Side-chain choices in a minibinder against an M23 peptidase domain protein

The binder covers an exposed strand and its neighboring loops on a peptidase M23 domain-containing protein from Cytophagia. This surface offers backbone hydrogen bonds and aromatic rings, bordered by charged side chains.

Target sequence: MRSLILLVFLSSTLFGQTSDFDMQIYVEEDDEVVKIMGNNEEYFPISLSLEVQIKGAKLAENLEEYYVLKPNSKGTILATIVKPKNANWSYKFGYNYSMGDALAEHDENYAYQLPFPAGKSYRLSQGYNGSTTHRGINALDFTMPEGASITAARAGTVVRIKEDSNRGCPSAECMHDGNYVSILHEDGTMADYVHLQKNGVIVELGEKVTVGQPIALNGATGWASGAHLHFVVYTTGNQAQKTLPVKFEIALNKVEYLKEGQTYNSFR

Starting binder, 81 residues: MSKYRRVILELEVPENADPPNPVRGGWDLVANGDLLLNIIAVDGVAIVKIAEDVTPEERRDIEESIEQFVERFRERARELA

Folding the sequences together gives this model.
Amino acid sequence: MRSLILLVFLSSTLFGQTSDFDMQIYVEEDDEVVKIMGNNEEYFPISLSLEVQIKGAKLAENLEEYYVLKPNSKGTILATIVKPKNANWSYKFGYNYSMGDALAEHDENYAYQLPFPAGKSYRLSQGYNGSTTHRGINALDFTMPEGASITAARAGTVVRIKEDSNRGCPSAECMHDGNYVSILHEDGTMADYVHLQKNGVIVELGEKVTVGQPIALNGATGWASGAHLHFVVYTTGNQAQKTLPVKFEIALNKVEYLKEGQTYNSFR
Amino acid sequence: MSKYRRVILELEVPENADPPNPVRGGWDLVANGDLLLNIIAVDGVAIVKIAEDVTPEERRDIEESIEQFVERFRERARELA
Repeated sequence: MRSLILLVFLSSTLFGQTSDFDMQIYVEEDDEVVKIMGNNEEYFPISLSLEVQIKGAKLAENLEEYYVLKPNSKGTILATIVKPKNANWSYKFGYNYSMGDALAEHDENYAYQLPFPAGKSYRLSQGYNGSTTHRGINALDFTMPEGASITAARAGTVVRIKEDSNRGCPSAECMHDGNYVSILHEDGTMADYVHLQKNGVIVELGEKVTVGQPIALNGATGWASGAHLHFVVYTTGNQAQKTLPVKFEIALNKVEYLKEGQTYNSFR
Repeated sequence: MSKYRRVILELEVPENADPPNPVRGGWDLVANGDLLLNIIAVDGVAIVKIAEDVTPEERRDIEESIEQFVERFRERARELA
């Protein structure tokens, strides 16, 4: 038995909480066409898939598999519907969306810098596809004390910040309490620097950072049993975040994937 | 001027993955230039705007579109869980 529960609310024009992102999907229409449009006012790209069903009209072009709304963009045309002359017509469209660039062009050979200052050494306590919290994901945990300086592993733009939490615990109930900085790279990939201390972010939204630049102070917020840096590089599609294993320059002319259990010295 | 009714649907969706990846989507139904249905949803909460002054055929299309939205949104949620 299918059940549709109809709840009637008094709503105001101030109820704008229909999307968790600062984005709008809308239409522009003239005598000949309807254009399905997107705005993205976030600092990060938004990817979406689009479905269009039409009666009595037609699509001007086949739909793409993915659409990307660039950061801080307005008026992106997603689809164009051509109206019939003097006939009834209708259309409906649906979409799914996610943070990130589904068309990102990851360079597997890009050499990342260790995310801590020159002269510091820290142990990689959990590597890619680790048996605890990294099962099935490509993320790295560096054991680092609270307050330790974190540096950008790659240049980019700061697109997300959370620094208001003072809560952490060794269980998944704290997983939304982790502070972080997200950086968007030139190739459309993103990196997260997670478990930062409260008020520990030292960069601002929209700031361009250079490789090796201090960006934050380490902590133990969120799902953590002790102070460490959780670092992950990813892209996305409409379906899910896709984490990526990346290589690091660990010595002059030595670029490799990091190995769990080893201690690495940042030589730059 | 078209009149609209707004409702909130609470949908049962599977628990999200770690890290959180809430299902997100929307649907519009338009006939002859008139917006008949608008749905915007994040996770288990959908806000539905439904045109009131509609023909019987338009009402049937609205009902079918809501059913289709719910089916596809739940399928998407299961894929992300």

The binder's second strand and the following loop pair with target W89 through Y95, while its helix meets target E51, K55 and K92. All structures and binding effects here are computed, not measured. Each round edits the running best, initially the starting binder, and only improvements carry forward.

In round 1, the predicted consequence of I8Y+G33A is greatly weakened binding. Binder I8 has no steady target contact, and G33 only grazes target E29 and W89. The variant cannot be placed reliably on the target, and this round cannot separate the two edits.

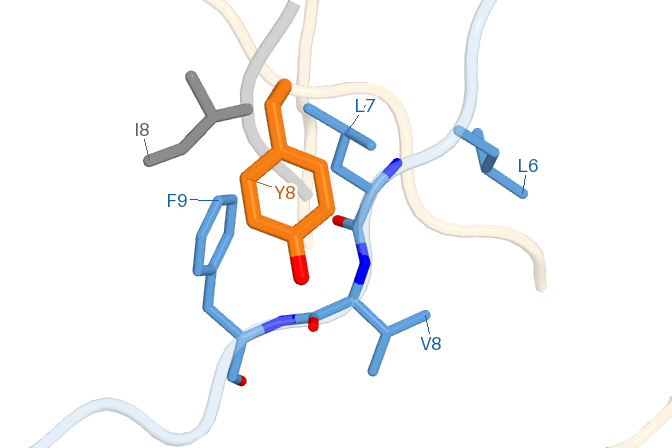
I8Y overlaid on the earlier pose near target L6, L7, V8 and F9, with the old side chain gray, the new one orange and target residues blue. In every panel, a dashed line is a polar contact in that particular model; the text follows the consensus of the predictions, so the two can differ.

Round 2 puts P20R in the binder, giving a design predicted to bind far better than the running best. The loop proline rests against target M175 and H176, whereas arginine brushes target I137, Q241 and T243. The binder shifts, bringing its P19 against target M175 and giving up contacts with target W223 and T18. Arginine's light contacts hardly explain the gain, which may come from the repositioning. P20R carries forward.

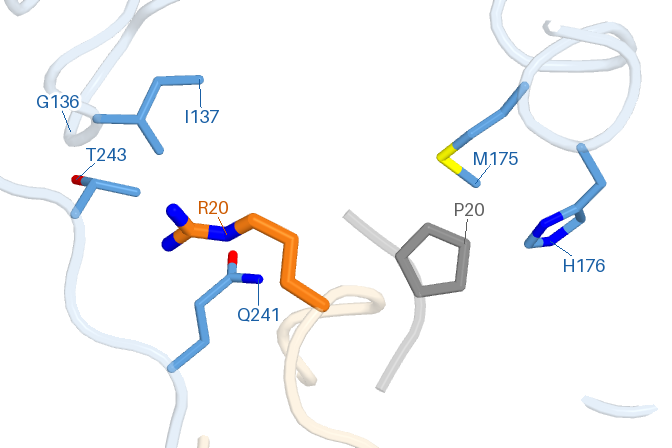
P20R among target I137, M175, H176, Q241 and T243.

For E10L+W27D in round 3, the computed verdict is unfavorable. Binder W27 lies across target E51, K92, F93 and G94, but aspartate only skims the strand. Binder L10 gains faint contact with target L4 and I5, while the helix loses polar bonds to target E51, Q53 and K92. Losing the broad aromatic face is a plausible cause, though neither edit is isolated.

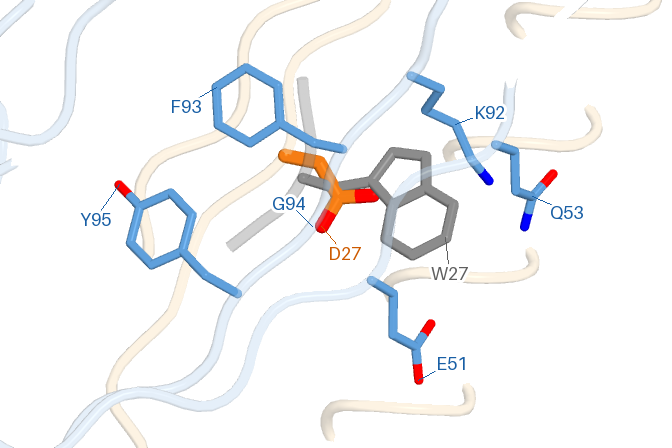
W27D beside target E51, Q53 and K92 through Y95.

In round 4, N32W sharply decreases the binder's predicted affinity. The loop asparagine makes hydrogen bonds to the backbone of target W89, at the end of the paired strands. With tryptophan, no dependable pose emerges, suggesting that this spot suits a compact polar side chain.

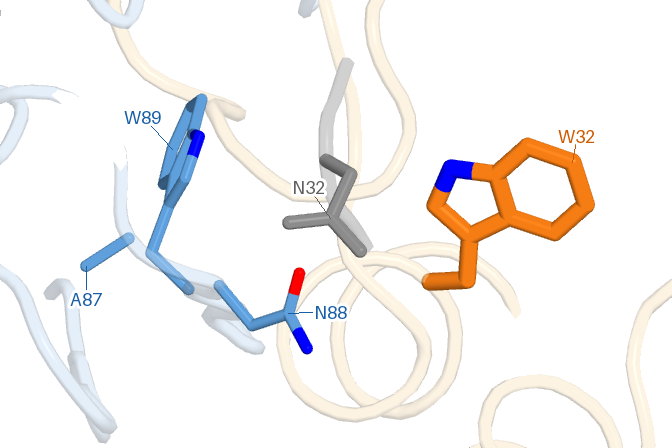
N32W overlaid on the earlier pose beside target A87, N88 and W89.

Modelled binding after G33Y, in round 5, moves steeply downward. Glycine sits lightly against target E29 and W89, and the tyrosine variant has no convincing placement. Together with round 1, this suggests that the loop needs glycine's small size or unusual backbone freedom.

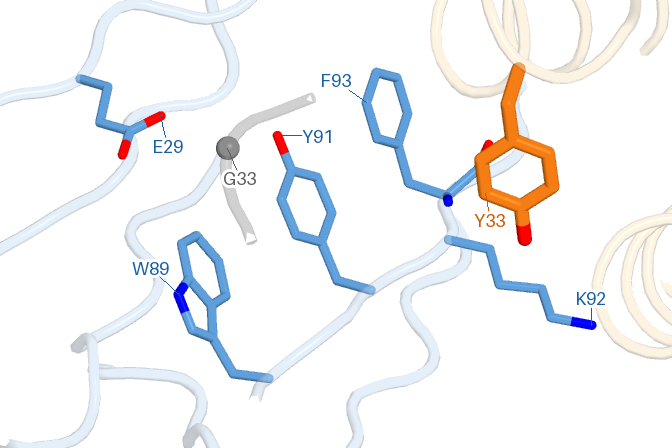
G33Y overlaid on the earlier pose near target E29, W89 and Y91.

In round 6, V30A is predicted to improve binding. Both residues, on the binder's second strand, touch target Y91 and pair with its backbone, so the local contacts do not explain the gain. It may come from a shift that brings binder P19 to target H176, binder A31 to target S90, and binder E64 into a salt bridge with target K92, although some contacts with target E51, Q53 and N96 disappear. V30A joins P20R in the running best.

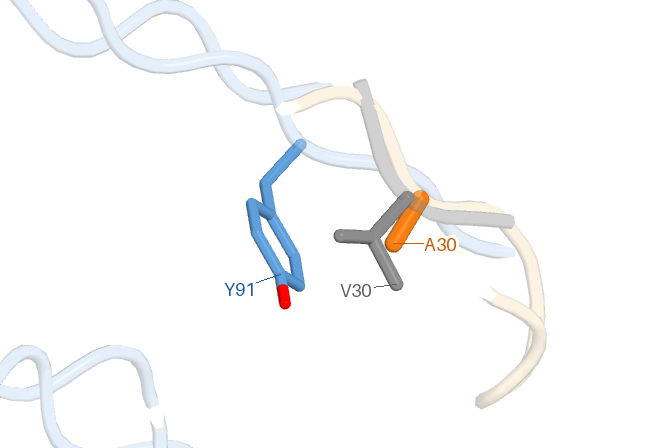
V30A beside target Y91.

The expected consequence of R72N in round 7 is roughly preserved binding. The helix arginine hydrogen-bonds to target S49 and forms a salt bridge with target E51, which asparagine scarcely reaches. Those bonds seem to add little net benefit, perhaps because water competes for them. The running best keeps R72.

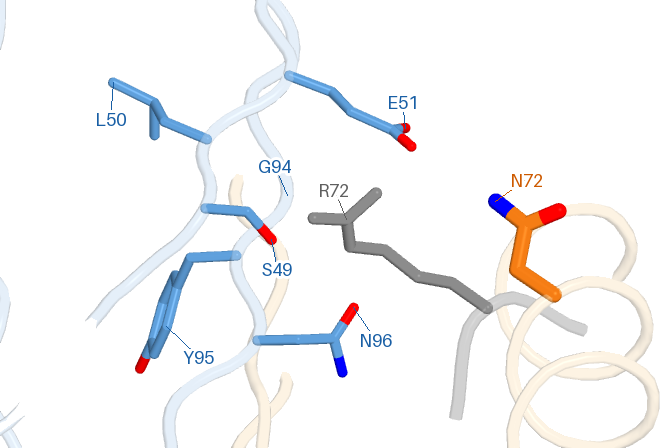
R72N near target S49, E51 and G94 through N96.

Round 8 introduces L9Y+V70F, which is expected to give a poorer binder than the running best. Neither position holds a steady target contact before or after. The pose shifts and binder E64 loses target K92. The larger rings may disturb packing within the binder, but the contacts establish no cause.

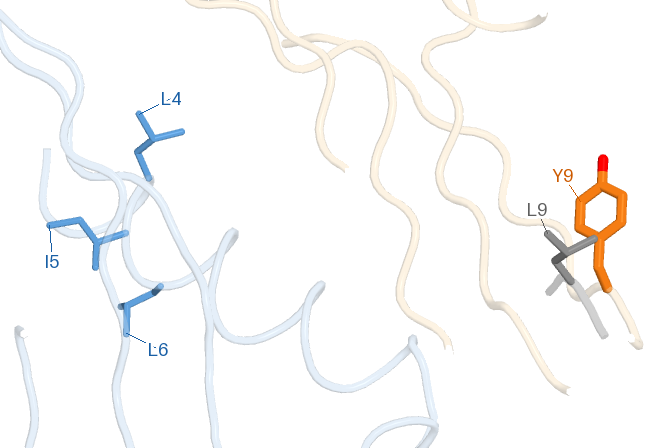
L9Y near target L4, I5 and L6.

For I66W in round 9, the predicted verdict is strongly unfavorable. This helix isoleucine has no lasting contact with the target, yet the variant cannot be positioned with confidence. Tryptophan may overcrowd the binder's own fold.

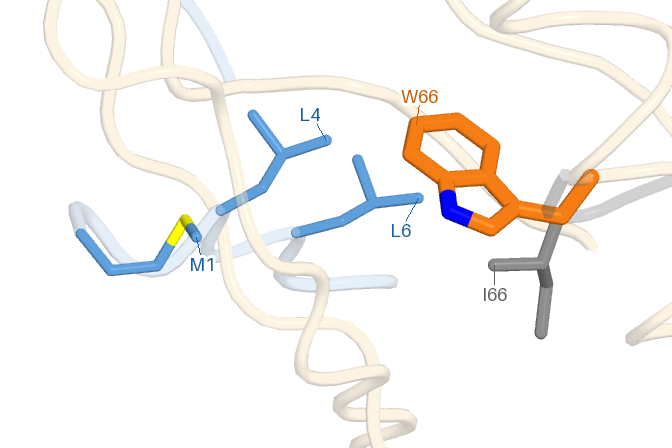
I66W overlaid on the earlier pose near target M1, L4 and L6.

In round 10, R72E leaves computed affinity about unchanged. Glutamate replaces the salt bridge to target E51 with a nearby like charge, and several contacts gained in round 6 disappear. Tolerance of even a charge reversal suggests that the bridge is dispensable. The edit is not kept.

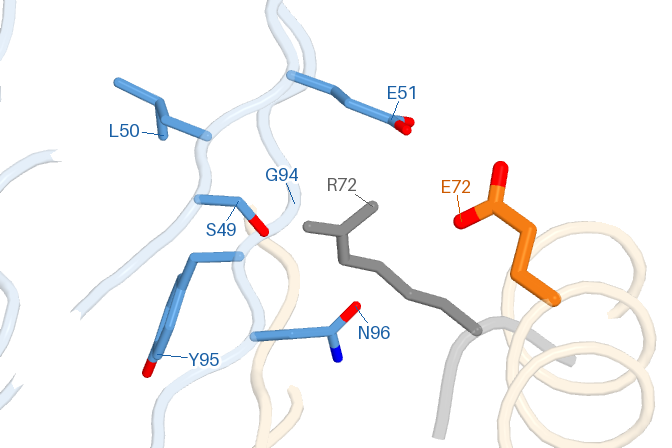
R72E near target S49, E51 and G94 through N96.

Modelled binding after Q68S, in round 11, moves neither clearly up nor down. The helix glutamine hydrogen-bonds to target K92, while the shorter serine has no steady partner. Binder E64 also loses its bridge to that lysine, so neither bond appears essential. The running best stands.

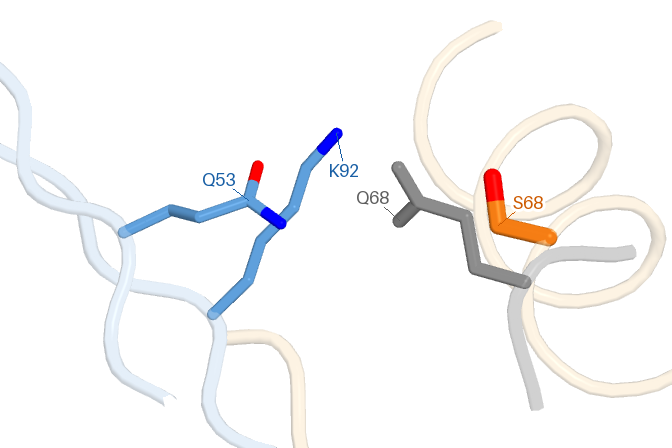
Q68S beside target Q53 and K92.

In round 12, R72M+R76P is predicted to impair binding. Methionine trades the polar bonds of binder R72 for packing against target G94 and Y95. Proline loses the contacts binder R76 makes with target N96 and S98. Since position 72 tolerates other edits and proline tends to break helices, R76P is the likelier cause, though it is not tested alone.

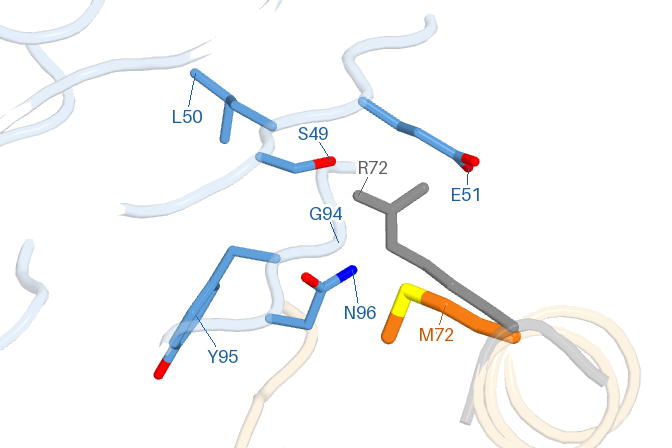
R72M near target S49, E51, G94 and Y95.

The predicted consequence of I8W+A30Y in round 13 is strengthened binding. Binder I8 only grazes target L6 and V8, whereas W8 forms a backbone hydrogen bond with target F9. Binder Y30 keeps alanine's contacts with target Y91 and also reaches target V27 and F93, a hydrophobic patch that plausibly suits a ring. The shifted pose brings binder R20 and N21 onto target Q241. Neither edit can be credited alone, and both carry forward.

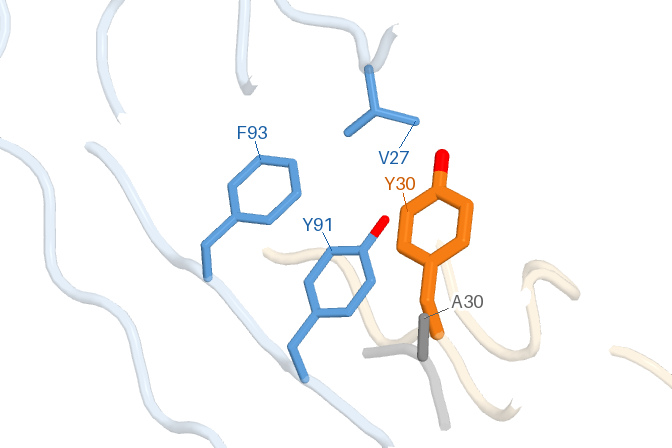
A30Y beside target V27, Y91 and F93.

In round 14, V7A+A41L greatly decreases expected affinity. Binder V7 lightly touches target F9 and L10, and binder A41 grazes target Y97. The variant yields no trustworthy pose. Shrinking one strand residue while enlarging another may upset the fold, but their separate effects are unknown.

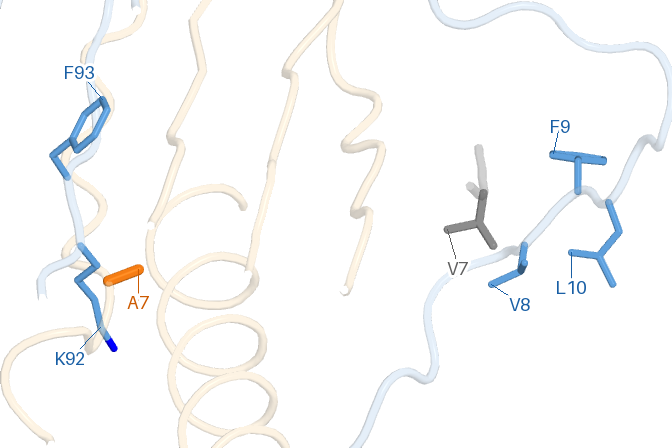
V7A overlaid on the earlier pose near target V8, F9 and L10.

The best design overall is the round 13 variant, which carries I8W+P20R+V30Y relative to the start and is predicted to bind far better.

Final sequence: MSKYRRVWLELEVPENADPRNPVRGGWDLYANGDLLLNIIAVDGVAIVKIAEDVTPEERRDIEESIEQFVERFRERARELA

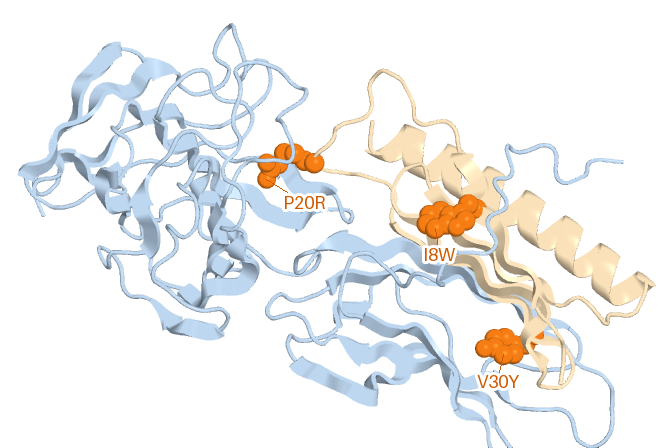
The final complex, with the target pale blue, the binder pale orange and side chains that differ from the start as orange spheres.

The predictions favor a binder that pairs its backbone with target W89 through Y97, using binder positions 24, 26, 28, 30 and 32. Along this stretch they favor a broad aromatic at 27, a compact polar residue at 32 and glycine at 33, while binder R24 supplies a positive charge opposite target D20. At binder position 30, alanine is predicted to outperform valine, and tyrosine together with tryptophan at 8 to do better still. Arginine is preferred to proline at 20.

The binder's helix adds polar contacts with target E51, Q53, K55 and K92, but its positions 68 and 72 tolerate change. The predictions argue against bulky rings at binder positions 32, 33 and 66. Less certainly, because the edits come in pairs, they also discourage aspartate at 27, proline at 76, and the size changes tried at 7, 9, 41 and 70.